Researcher: The target is a predicted transcriptional regulator from Micrococcales.

Target sequence: MSGTRSRGRGELEGEVLTILRARGVPVGAADIQEAFTEPTPAYTTILTALDRLIEKGEVLRHAESPRKVRFAARLSAAENASDSMHRALEKTDDRQAALLQFAGDLDPDDVEMLRAALTKKRRSS

Starting minibinder: SELSEAEKRVEDRVIFWFILLYEYFEEFDPDVDAFDDEMDKAFDEFLKDLVKEEPEVSEDFVKRMKELFKEFKKFIKEKKKKKQ

Modeller: Every structure and binding outcome here is a computed prediction, not a measurement.

Researcher: The binder's Leu20 lies against target Leu47, Val69 and Phe71, with a backbone hydrogen bond to Tyr43, while its Glu26 grazes target Arg67. Is binding diminished in the L20F/E26Y mutant?

Modeller: Yes, predicted binding drops sharply, and no reliable pose emerges. A ring may crowd position 20, but either replacement could be responsible.

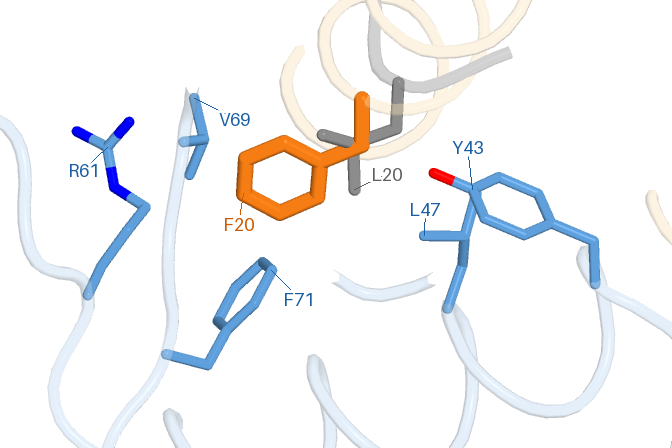
L20F near target Tyr43, Leu47, Val69 and Phe71, with the old side chain gray, the new one orange and target residues blue. The close-ups each come from a single predicted structure, whose polar contacts are dashed; the description keeps to bonds found in a majority of the models.

Researcher: Binder Arg13 forms a salt bridge with target Asp51 and touches Glu55, and binder Phe16 rests on target Arg61. How does R13A/F16H compare with the parent sequence?

Modeller: It probably underperforms by a wide margin, and its placement is uncertain. Losing the positive charge beside two acidic residues is a plausible cause, though the histidine may contribute.

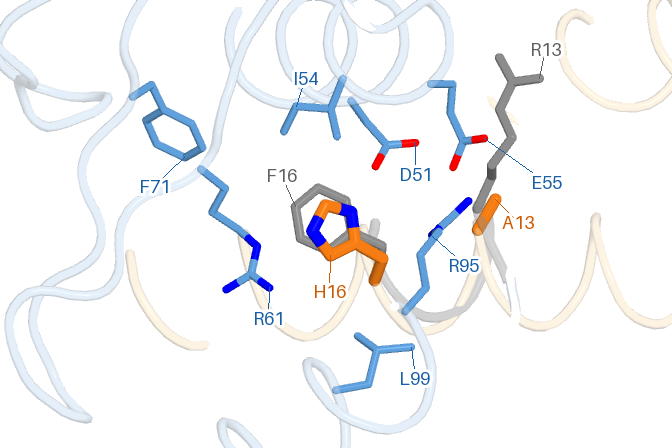
R13A/F16H near target Asp51, Glu55 and Arg61.

Researcher: Binder Glu23 touches target Arg67 and Lys68 and hydrogen-bonds to the Val69 backbone. True or false: E23W would favor binding.

Modeller: False; it is predicted to disfavor binding strongly, leaving no dependable pose. Tryptophan presumably cannot stand in for a carboxylate that accepts a hydrogen bond among basic residues.

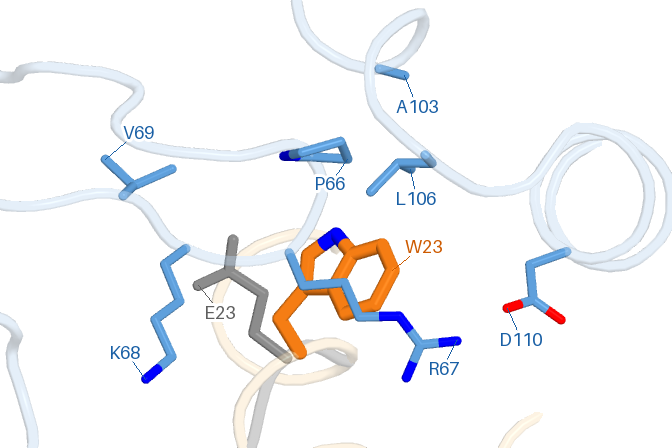
E23W near target Arg67, Lys68 and Val69.

Researcher: Phe46, on the binder's second helix, covers target Thr48 and Asp51. What is your verdict on F46T?

Modeller: Unfavorable; predicted binding falls steeply, and the complex becomes uncertain. Threonine is likely too small to cover that stretch of target helix.

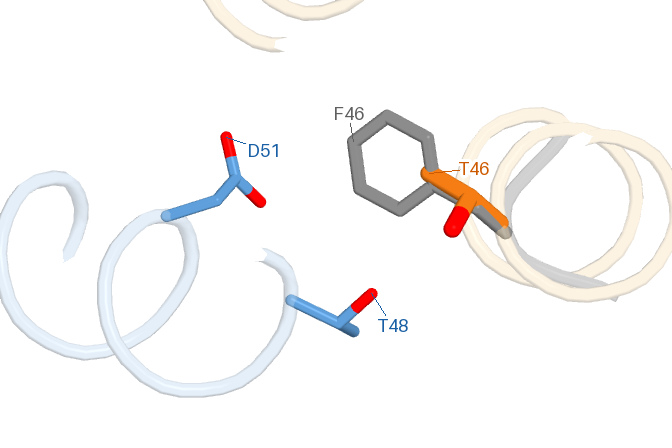
F46T, overlaid on the parent's pose, near target Thr48 and Asp51.

Researcher: Does F16M, at the binder residue resting on target Arg61, diminish binding?

Modeller: No, predicted binding is about the same, so the parent sequence stays. Methionine still lies against Arg61, suggesting that this contact needs no ring.

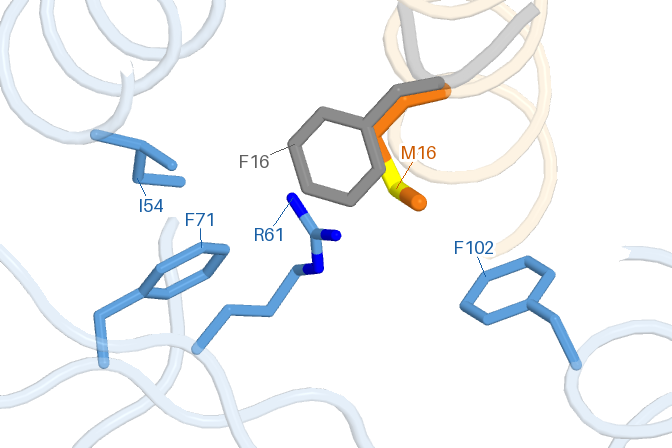
F16M near target Arg61 and Phe71.

Researcher: How does E23M, replacing the binder glutamate bonded to target Val69, compare with the parent?

Modeller: It probably does far worse, with no trustworthy pose. Methionine is close to glutamate in size, so the missing carboxylate seems a better explanation than crowding.

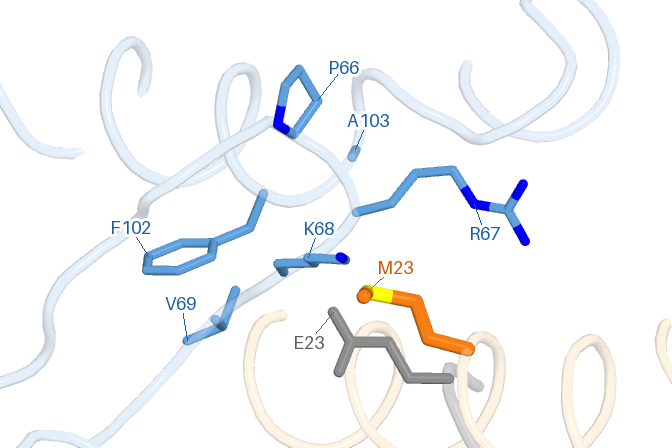
E23M near target Arg67, Lys68 and Val69.

Researcher: Binder Asp12 makes a salt bridge with target Arg95. True or false: D12I would favor binding.

Modeller: False; expected binding is much weaker, and the binder has no clear placement. Isoleucine cannot pair with arginine and may suit this polar spot poorly.

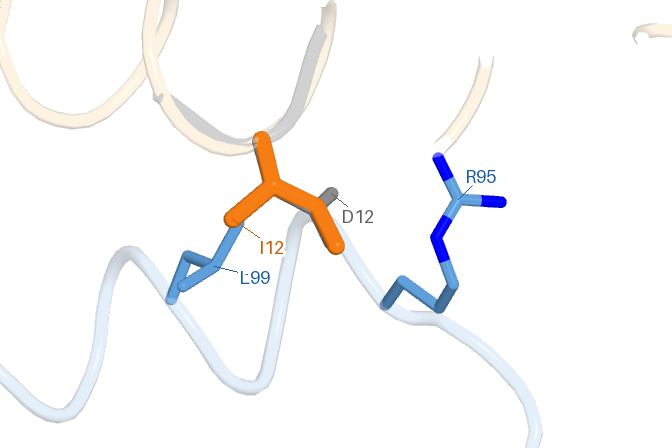
D12I, overlaid on the parent's pose, near target Arg95 and Leu99.

Researcher: Lys77, on the binder's third helix, has no lasting contact with the target. What is your verdict on K77R?

Modeller: Favorable; predicted binding rises greatly, and this mutant becomes the parent sequence. Arginine makes no lasting contact either, and binder Glu11 loses its salt bridge to target Arg95, so the contacts do not explain the gain.

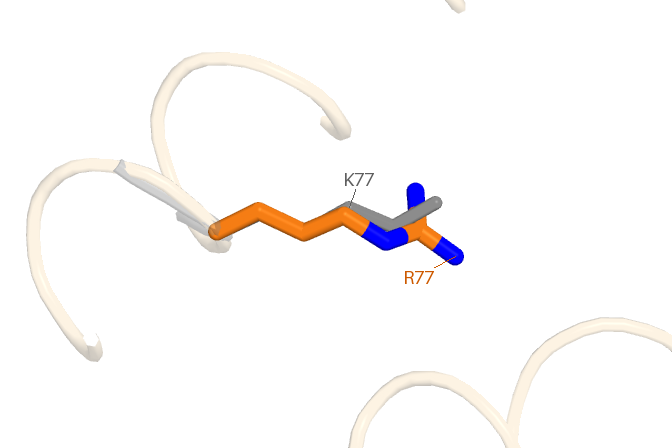
K77R, with the old binder overlaid on the new pose and no target residue close enough to draw.

Researcher: Binder Leu20 still sits against target Leu47, Val69 and Phe71. Is binding diminished in the L20D mutant?

Modeller: No, it is predicted to be enhanced, and L20D joins K77R in the parent sequence. Aspartate keeps the Leu47 contact and the backbone bond to Tyr43, and adds a salt bridge to target Arg61, which likely helps. The pose also shifts: binder Glu11 regains target Arg95, and binder Ile19 and Tyr22 reach target Phe102.

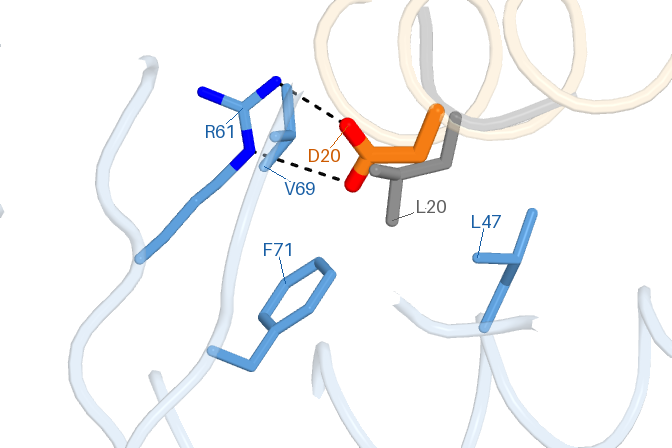
L20D, with the old binder overlaid on the new pose, near target Leu47, Arg61, Val69 and Phe71.

Researcher: Binder Ile15 only brushes target Leu118, and Asp20 now pairs with target Arg61. How does I15D/D20W compare with the parent?

Modeller: It probably fares much worse, and no convincing pose forms. Tryptophan removes the carboxylate and, like the earlier phenylalanine, may be too bulky. Neither ring appears alone, however, and a charge near Leu118 could also hurt.

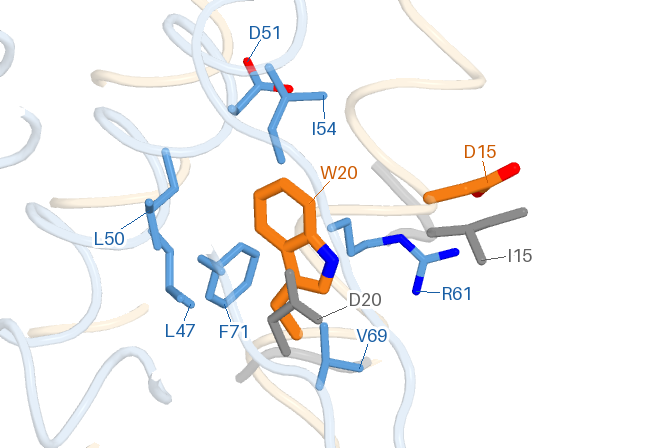
I15D/D20W near target Leu47, Arg61, Val69 and Phe71.

Researcher: Binder Glu23 touches target Arg67 and bonds to Val69, while binder Phe75 contacts target Leu106, Asp110 and Leu114. True or false: E23Y/F75Y would favor binding.

Modeller: False; it is predicted to disfavor binding. Tyr23 lies against Arg67 and Val69 without the hydrogen bond. Tyr75 hydrogen-bonds to Asp110 and touches target Met113 but leaves both leucines, and binder Lys82 loses its salt bridges. Missing the carboxylate at 23 fits the earlier mutants, though either replacement may matter.

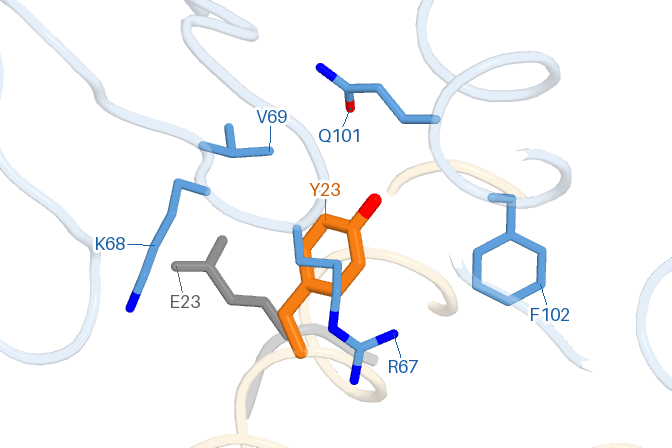
E23Y near target Arg67, Lys68 and Val69.

Researcher: Binder Leu21 packs against target Thr44 and Leu47, and binder Asp49 has salt bridges to target Arg9 and Arg52. What is your verdict on L21F/D49Q?

Modeller: Unfavorable; modelled binding goes down a long way. Phe21 keeps only Thr44, and Gln49 has just a hydrogen bond to Arg9. Poorer packing and lost charge pairing could both contribute, and new salt bridges elsewhere apparently do not compensate.

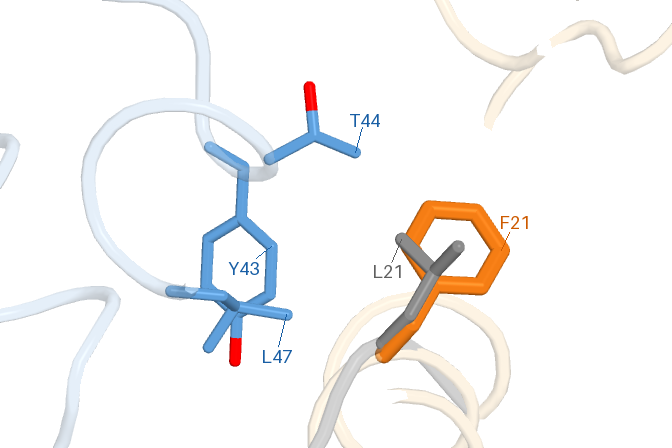
L21F near target Tyr43, Thr44 and Leu47.

Researcher: Does L21E, at that same binder leucine beside target Thr44 and Leu47, diminish binding?

Modeller: Yes, severely in the prediction, with no settled pose. A charge probably fits badly against Leu47 here. Unlike position 20, this site has no apparent arginine partner.

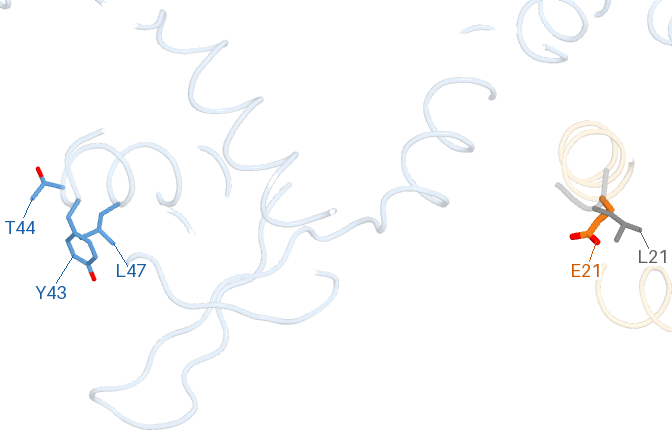
L21E near target Tyr43, Thr44 and Leu47.

Researcher: Binder Asp12 pairs with target Arg95, and binder Glu38 hydrogen-bonds to target Thr44. How does D12E/E38R compare with the parent?

Modeller: It probably falls far short, and the pose is unreliable. Reversing the charge at 38 may break the Thr44 bond. Position 12 stays acidic, but its longer side chain cannot be ruled out.

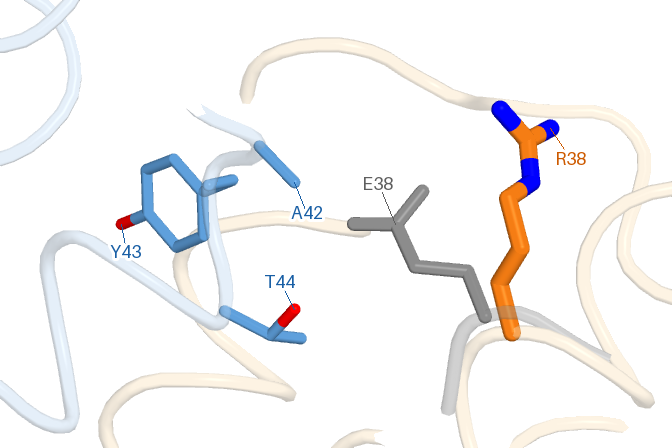
E38R, overlaid on the parent's pose, near target Ala42, Tyr43 and Thr44.

Researcher: Glu2, in the binder's opening loop, has no persistent target contact, and Ile15 just grazes target Leu118. True or false: E2D/I15V would favor binding.

Modeller: False; predicted binding is essentially unaffected, and the parent stays. Asp2 remains free and Val15 lies against Leu118, so both conservative replacements seem tolerated.

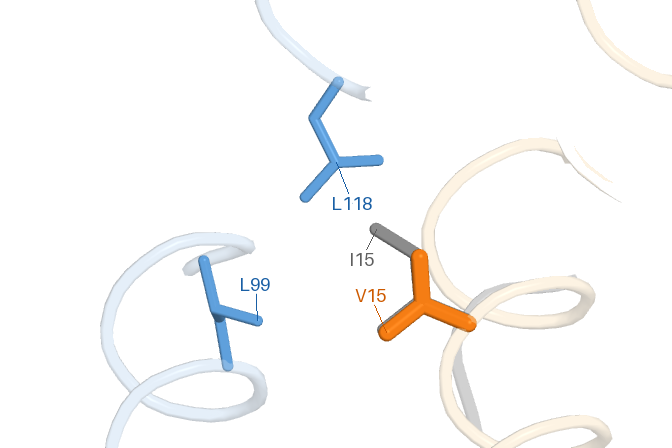
I15V near target Leu99 and Leu118.

Researcher: Lys82, near the binder's end, makes salt bridges with target Asp107 and Asp110. What is your verdict on K82F?

Modeller: Neutral; expected binding is flat, and the parent is kept. Phenylalanine makes no steady contact, which suggests those peripheral bridges add little.

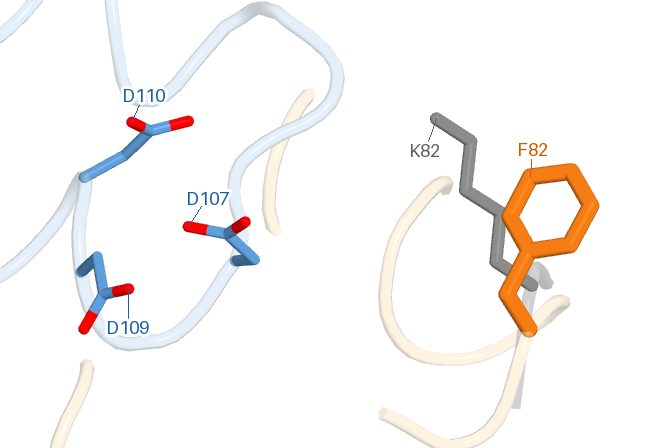
K82F near target Asp107, Asp109 and Asp110.

Researcher: Binder Phe16 now touches target Arg61 and Leu89, while Ala34, on the binder's second helix, makes no regular contact. Is binding diminished in the F16N/A34E mutant?

Modeller: No, it is predicted to improve, and both replacements are kept. Asn16 still touches Arg61 and adds a hydrogen bond to it, while Glu34 stays off the target. That bond is a plausible reason, but neither replacement is isolated. Binder Asp12 loses its bridge to target Arg95, so that pairing appears dispensable in this mutant.

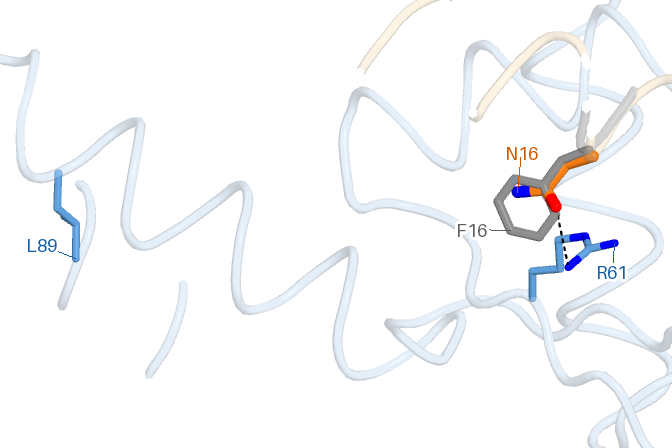
F16N near target Arg61 and Leu89.

Researcher: Which design is best overall?

Modeller: F16N/L20D/A34E/K77R, which has a confidently modelled interface and is predicted to bind far better than the starting design.

Final sequence: SELSEAEKRVEDRVINWFIDLYEYFEEFDPDVDEFDDEMDKAFDEFLKDLVKEEPEVSEDFVKRMKELFKEFKKFIREKKKKKQ

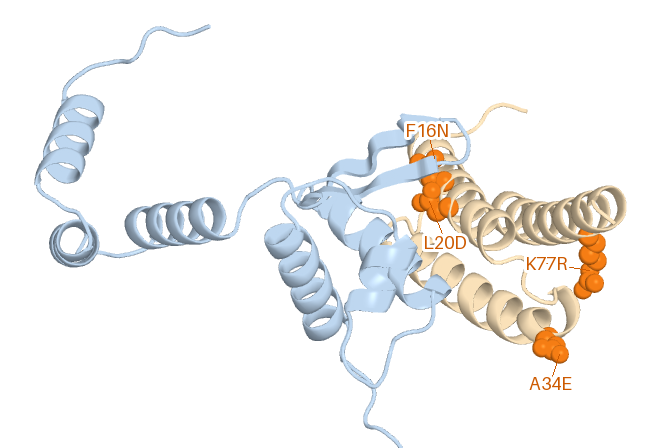
The final complex, with the target pale blue, the binder pale orange and side chains that differ from the start as orange spheres.

Researcher: What does this target want from a binder?

Modeller: The predictions favor matched charges around a hydrophobic core. On the binder's first helix, that means Arg13 facing target Asp51 and Glu55, small polar Asn16 and acidic Asp20 engaging target Arg61, and Glu23 bonded to the target's Val69 backbone and paired with Arg70. On the second helix, Glu38 bonds to target Thr44, and Asp49 pairs with target Arg9 and Arg52. Support for positions 13, 16, 38 and 49 rests on double mutants.

The core uses binder Trp17, Leu21, Tyr24 and Phe46 against the target helix bearing Tyr43, Thr44, Leu47 and Thr48, although Trp17 and Tyr24 are never varied. Arg77 is favored for reasons the contacts leave open.

The predictions argue against losing the carboxylate at binder position 23, or putting glutamate at 21, threonine at 46 or isoleucine at 12. More tentatively, they disfavor large rings at 20.